The target is Hsp20, a small heat shock protein from Bacillaceae; the sequence used here may be only one domain of it. The binder is a 64-residue miniprotein. Everything below, poses and outcomes alike, is computed from predicted structures and judged at the interface; nothing has been measured, and whether any design really binds is unknown.

Target sequence: MMNQDNKKNSLQPFRERPFGDILQSIDSFFQDAVKHLKAPRFIPIYQYETEQEYIVEAELPGVNKEQLTLDIYHNYIKISILSEEIIREENDKEQIVKQSSRFERSERVVELPFAVNESEVKAKLQDGLLKIRIPNKRKKIKID

Starting design: SDEEEHARWLAELGEAATRTLARLQREFAQGGSLEDQMDPLRQARRLKDYLEQVAREDRERRAQ

The predicted pose of the binder on its target:
Amino acid sequence: MMNQDNKKNSLQPFRERPFGDILQSIDSFFQDAVKHLKAPRFIPIYQYETEQEYIVEAELPGVNKEQLTLDIYHNYIKISILSEEIIREENDKEQIVKQSSRFERSERVVELPFAVNESEVKAKLQDGLLKIRIPNKRKKIKID
Amino acid sequence: SDEEEHARWLAELGEAATRTLARLQREFAQGGSLEDQMDPLRQARRLKDYLEQVAREDRERRAQ
């Protein structure tokens, strides 16, 4: 078995940029995390506001409330849909020999222009449309 | 030498940071709530800031 031992105490080439590899890995982690949190899980999102409310709507056809979770962190809302699939395996005699469950979670994160507390958020799911209402905290600066 | 000892310390720090990042990546992937997902990101930012500070100090040392 060949031993290819690259000695880490060779100073000149490695020393020009310490931590280059790990710093690049951290930046990649941030980029991947942003993509994961904002990735379209094919949940159409619409956002609009009135003077009184900021409104987020999500199209969730076929989804019921028991599958749905709303999670709030500072100025973000995460919409999560949990689905259960029942998997049955049969032998050659059409007898069920194993039954298991597989859970899938679809997530979409929405960024708000201001921080919200969970107690301020009102949500209703009706006819496949999730409507989230939040008091509008956006300040308008008066220009004379 | 002092230069070799410092270089070894930097390499060890980089290895520890790599292990820490791997842990944070696992915590992010396993996070159920948004808070659980944001916490590893905050820790990664602090780690990045620290490594950048050490790198700046190393450059200044080598310039002397």

The starting design is two helices joined by a short loop. In helix 1, L10 and L13 rest on the target's F19, L21 lies against I22, S25, I26 and F29, and F28 reaches F29, A33, H36 and L37. Helix 2 adds L41, A44, L47 and L51 along the same greasy target helix, with K48 forming a salt bridge to D27. Near the loop, L34 sits on the target's Y73, Y76 and K78. This design is the first template; each variant is compared with the template of the moment.

## Variant 1: G31A and L34F

G31 is in the loop and L34 opens helix 2. For binding to the target, the pair is predicted to be beneficial, and it becomes the template. The pose shifts: L34 leaves Y73, Y76 and K78, and F34 settles on the target's K38, P40, P44 and P61. A31 only grazes K38. A likely reason is that a broad aromatic ring covers prolines well, though the two edits aren't separated.

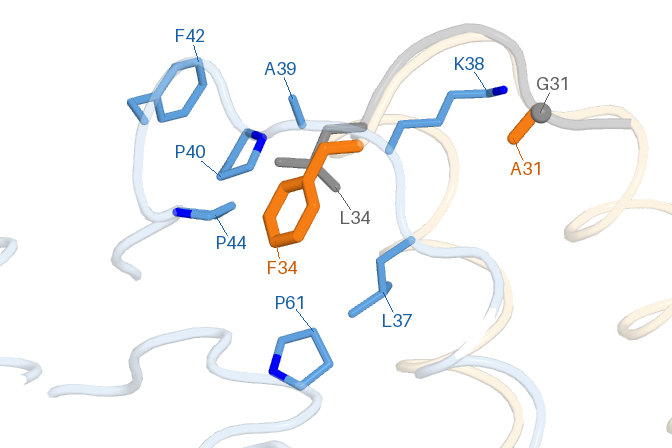
G31A and L34F near target residues L37, K38, A39, P40, F42, P44 and P61, with old side chains gray, new ones orange and the target blue. Dashes in these pictures mark polar contacts in a single prediction; a bond that most other predictions lack is treated as absent in the text.

## Variant 2: A7L and D49S

A7 is in helix 1 and D49 in helix 2; neither has a steady target contact. The predicted affinity flag for the pair is UP, and this is the new template. L7 now reaches the target's L11 and R15, and nearby E3 gains a salt bridge with R15. S49 still touches nothing, so the added greasy contact at position 7 is the likelier source of the gain, though not a proven one.

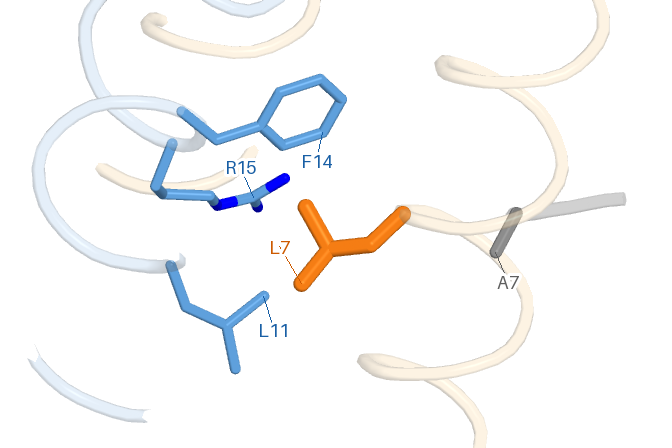
A7L beside target residues L11, F14 and R15.

## Variant 3: E4D and R42Y

E4 is in helix 1, away from the target; R42 is in helix 2. Together they make a worse binder, by prediction, and the template stays. In the template, R42 lies on the target's Y46 and pairs with E59. Y42 makes no steady contact, and neighboring R45 loses its hold on D127. Tyrosine has no positive charge to offer E59, which probably contributes.

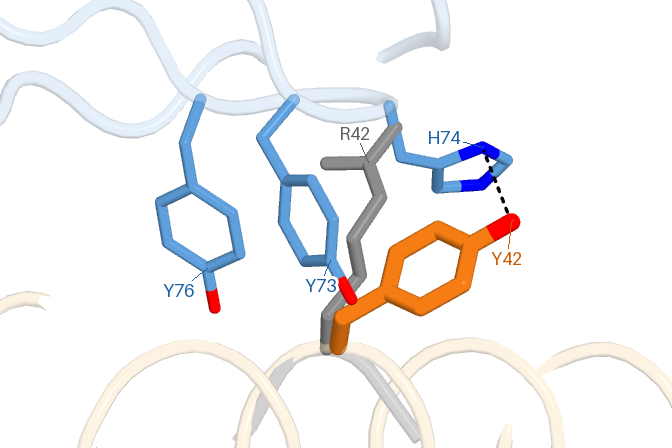
R42Y, with target residues Y73, H74 and Y76 drawn.

## Variant 4: Q25I and V54A

Q25 faces the target's F29 from helix 1, and V54 faces F19 from helix 2. For binding to the target, this pair is predicted to be harmful, and the template stays. Both new side chains keep their old partners, but the pose shifts and F34 trades K38, P40 and P44 for K78. Losing that proline contact may explain the drop; the contacts don't show which edit causes the shift.

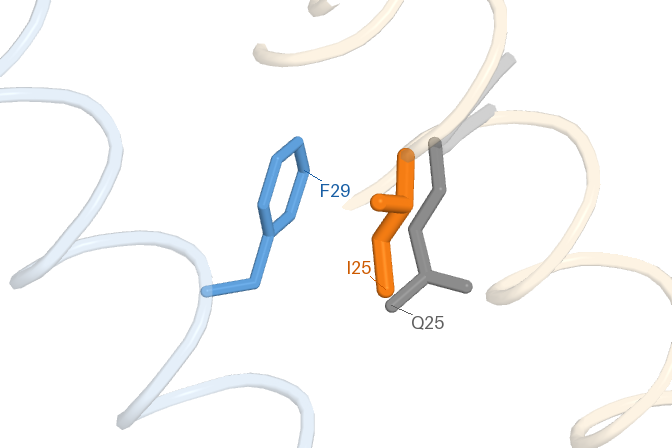
Q25I against target residue F29.

## Variant 5: A31Y and R42A

This variant returns to the loop at A31 and to R42 in helix 2. The predicted affinity flag is DOWN, by a large margin, so the template stays. The prediction settles on no reliable pose, and new contacts can't be read. What is at stake is R42's contact with the target's Y46 and its salt bridge with E59, which alanine is too short and uncharged to replace. The bulky loop tyrosine may matter too.

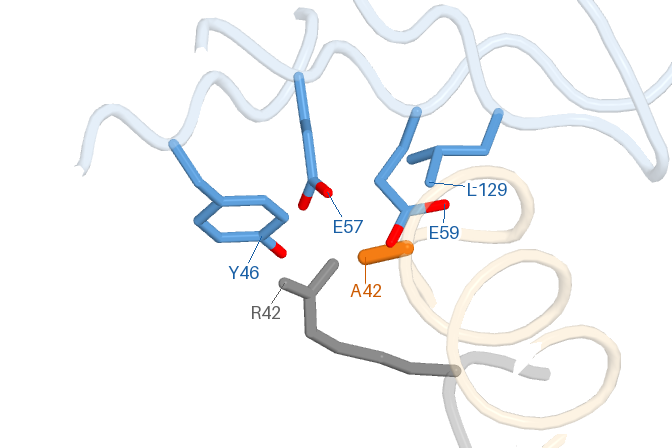
R42A near target residues Y46, E57, E59 and L129.

## Variant 6: A31P and A55F

A31 is in the loop; A55, late in helix 2, touches the target's P18 and F19. The pair is predicted to be a much worse binder, and the template stays. F55 keeps P18 but loses F19, while F34 loses K38, E35 loses F42 and Q37 loses its hydrogen bond to the backbone of H36. Phenylalanine may simply be too large for a spot that suits alanine, but proline's stiffness in the loop could be equally to blame.

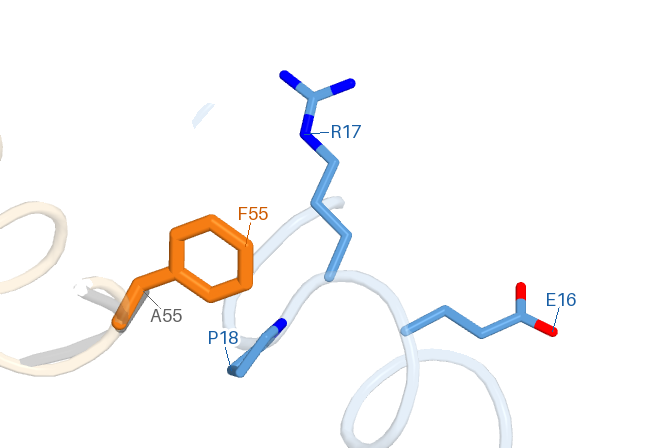
A55F near target residues E16, R17 and P18.

## Variant 7: H6W, S33Y and A55W

H6 in helix 1 and S33 in the loop only brush the target, at R15 and K38; A55 touches P18 and F19. For binding to the target, the three edits are predicted to be very harmful, and the template stays. No dependable pose emerges, so no contact can be compared. Three large aromatic rings arrive at once, and crowding is a reasonable guess, but no single edit can be singled out.

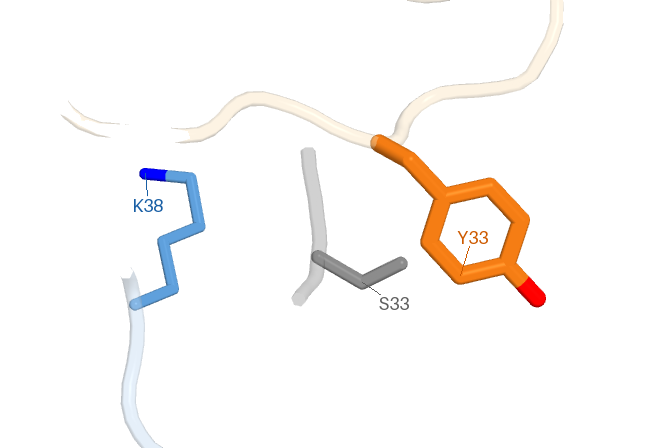
S33Y near target residue K38.

## Variant 8: A17S, D39S and R46I

A17 is in helix 1, grazing the target's I22; D39 and R46 are in helix 2 without steady target contacts. The predicted affinity flag is UP, and this becomes the template. S17 makes a fuller contact with I22, perhaps because serine is slightly larger than alanine. S39 and I46 still touch nothing steadily, so the contacts leave their share of the gain unexplained.

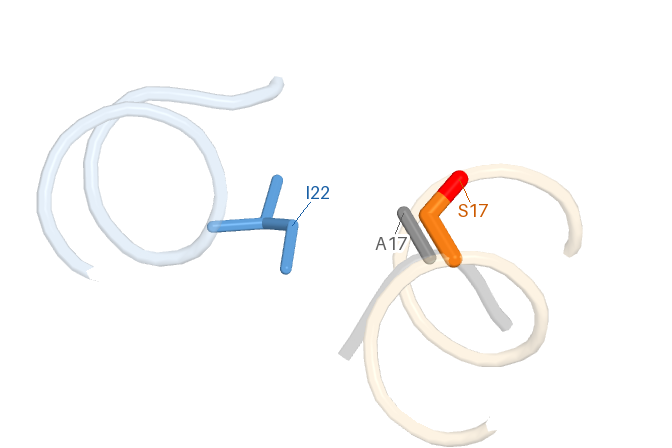
A17S beside target residue I22.

## Variant 9: T18I and F34E

T18 is in helix 1, near the target's I22; F34 now covers L37, K38, A39, P40, P44 and P61. The pair is predicted to be a far worse binder, and the template stays. I18 gains a firmer contact with I22, but E34 merely grazes K38 and A39. M38 also loses E59 and P61, and R42 its hydrogen bond to Y46. A charged side chain is probably a poor match for this largely greasy patch, even with K38 nearby.

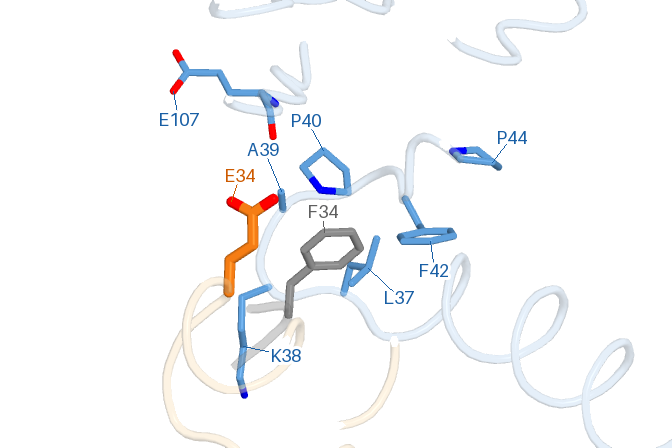
F34E among target residues L37, K38, A39, P40, F42, P44 and E107.

## Variant 10: F28Y, L41E and K48R

F28 ends helix 1 against the target's F29, A33, H36 and L37. In helix 2, L41 lies on F29 and F30, and K48 pairs with D27 and D127. For binding to the target, the trio is predicted to be strongly harmful, and the template stays. The pose can't be trusted, so the new contacts are unknown. Putting a charged glutamate where L41 meets two phenylalanines is one plausible cause among three.

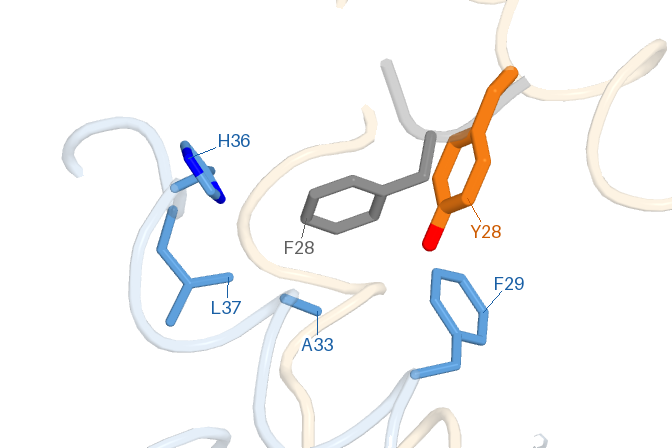
F28Y near target residues F29, A33, H36 and L37.

## Variant 11: L7D, L41W and R45Y

L7 rests on the target's R15, L41 on F29 and F30, and R45 on F30, D127 and L129, with a salt bridge to E59. The predicted affinity flag is DOWN, and the template stays. D7 makes no steady contact, W41 trades F29 for A33 and V34, and Y45 barely reaches F30. E3 also loses its salt bridge with R15. The missing positive charge at position 45 likely hurts, but the edits come as a set.

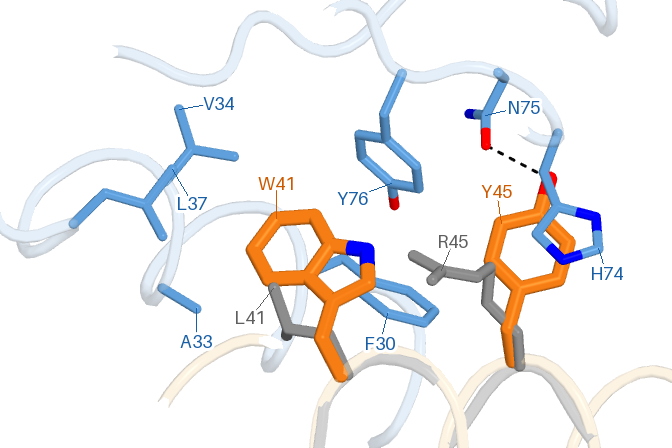
L41W and R45Y near target residues F30, A33, V34, L37, H74, N75 and Y76.

## Variant 12: V54I and R62Q

V54 sits on the target's F19; R62, near the end of helix 2, hydrogen-bonds to the backbone of R15. The pair is predicted to bring about no change in binding, and the template stays. I54 keeps F19, while Q62 only grazes R15. The lost hydrogen bond may be offset by relief from two positive charges sitting close together.

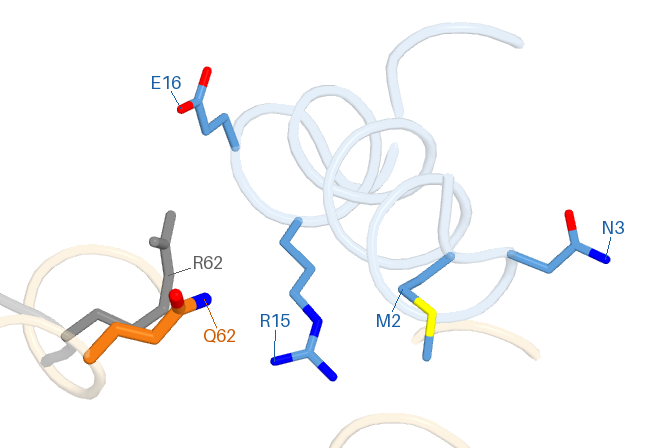
R62Q near target residues M2, N3, R15 and E16.

## Variant 13: F34L, Q37K and E52K

All three sit in helix 2: F34 on its proline-rich patch, Q37 beside H36, L37 and K38, and E52 on L23. For binding to the target, they are predicted to be very harmful together, and the template stays. L34 keeps only L37 and gains F42, and K37 loses its hydrogen bonds to the backbone of H36 and K38. K52 does gain a salt bridge with D127. Leucine's smaller, non-aromatic side chain probably covers the prolines less well.

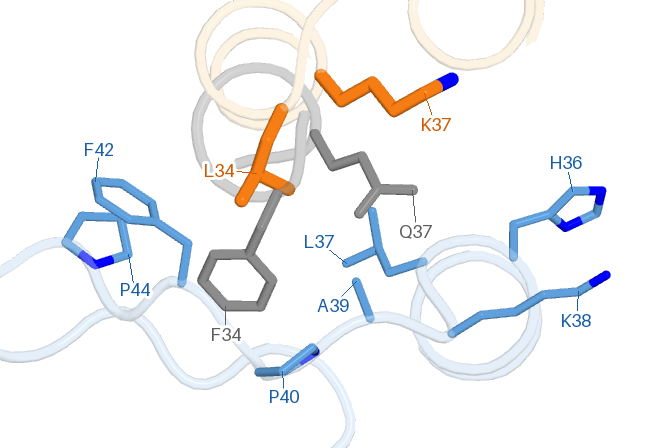
F34L and Q37K near target residues H36, L37, K38, A39, P40, F42 and P44.

## Variant 14: R42A, K48N and R62K

These helix 2 edits touch three positively charged residues: R42 by Y46, K48 by D27 and D127, and R62 by R15. The predicted affinity flag is DOWN, by a large margin, and the template stays. The pose shifts, A42 lands on H74, N48 keeps only I26, and F34 leaves K38 and P40. Uncharged asparagine can't form K48's salt bridges, a likely part of the loss.

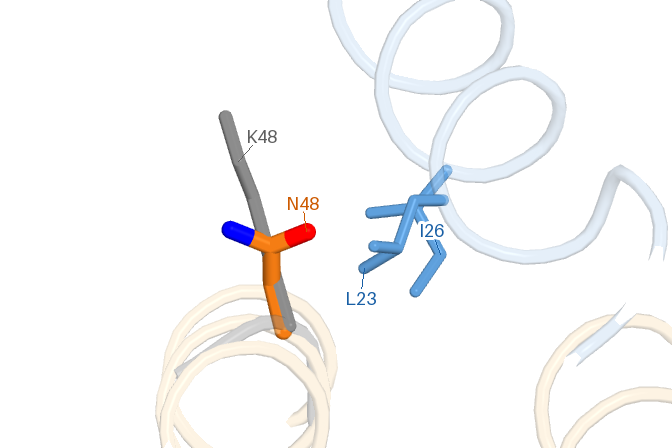
K48N near target residues L23 and I26.

## Variant 15: K48R and V54A

K48 bridges the target's D27 and D127, and V54 rests on F19. The pair is predicted to be a far worse binder, and the template stays. R48 keeps I26 and the salt bridge with D27 but loses D127; A54 still touches F19. Charge is preserved, so these modest changes don't fully explain so large a drop.

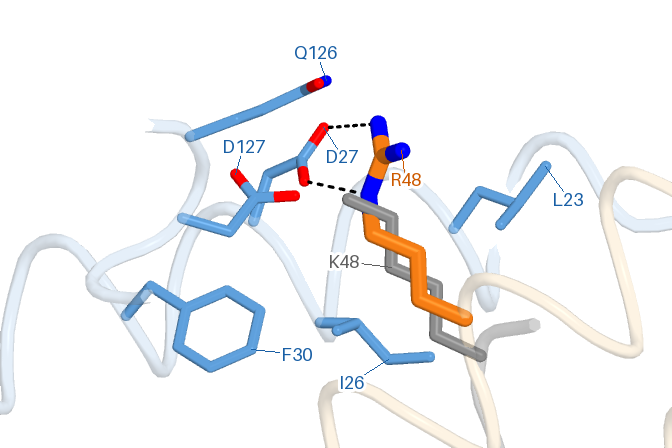
K48R near target residues L23, I26, D27, F30, Q126 and D127.

## Variant 16: L13Y, F28Q and E52I

L13 meets the target's F19, F28 meets F29, A33, H36 and L37, and E52 meets L23. For binding to the target, the trio is predicted to be severely harmful, and the template stays. No trustworthy pose results. Glutamine is polar and lacks F28's ring, so it seems a weak substitute there, but the other edits may share the blame.

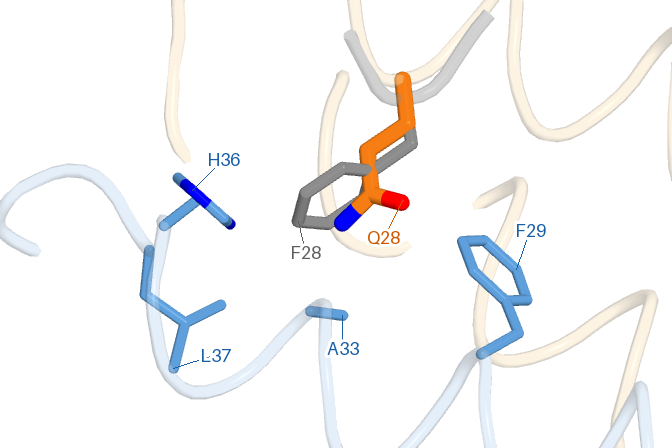
F28Q near target residues F29, A33, H36 and L37.

## Variant 17: F34Y, V54I and R62N

The last set revisits F34, V54 and R62, all in helix 2. The predicted affinity flag is DOWN, and the template stays. Y34 keeps K38, P40 and P61 and gains a hydrogen bond to the backbone of E59, but gives up L37, A39 and P44. I54 keeps F19, and N62 only grazes R15. The added polar group may suit this greasy patch less well, though N62 could contribute.

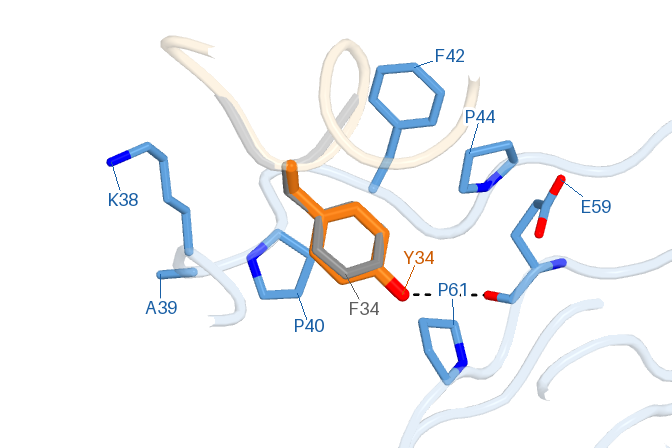
F34Y near target residues K38, A39, P40, F42, P44, E59 and P61.

## What this target wants from a binder

The best design overall is the template set by variant 8, carrying G31A, L34F, A7L, D49S, A17S, D39S and R46I. It is predicted to be far better than the starting design.

Final design: SDEEEHLRWLAELGEASTRTLARLQREFAQAGSFEDQMSPLRQARILKSYLEQVAREDRERRAQ

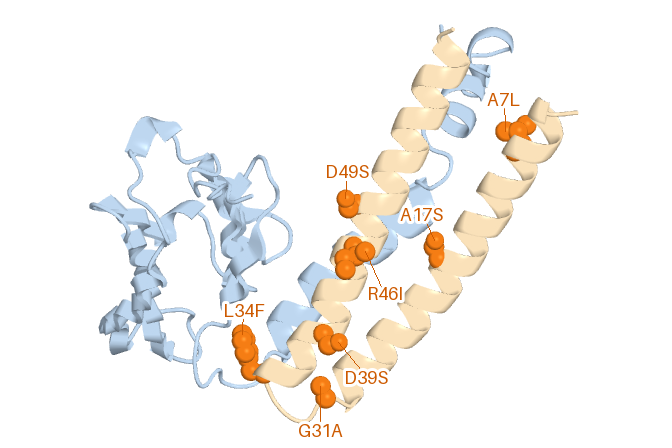
The whole final complex, with the target pale blue, the binder pale orange and the side chains that differ from the start as orange spheres.

The predictions favor a greasy two-helix face. L10, L13, L21 and F28 from helix 1, with L41, A44, L47 and L51 from helix 2, cover the target's helix from F19 to L37. Edits at L13, F28 and L41 all came in variants that fared worse, always in company, so keeping these side chains is the cautious choice.

Position 34 gives the clearest lesson. Phenylalanine arrived with a gain, while leucine, tyrosine and glutamate all came with losses. An aromatic side chain without a polar group appears to suit the patch around K38, P40, P44 and P61.

Around that core, positive charge seems useful where the target is acidic: R45 near E59 and D127, and K48 near D27 and D127. R42, beside Y46, also looks worth keeping. Every replacement at these three positions came with a loss, though never alone. R62 looks more expendable, since R62Q with V54I changed little.

Finally, the predictions advise against bulk at A55 and against tyrosine or proline at loop position 31, with the same caution about combined edits. Small additions at the edge of helix 1, leucine at 7 and serine at 17, accompanied gains and are reasonable to keep.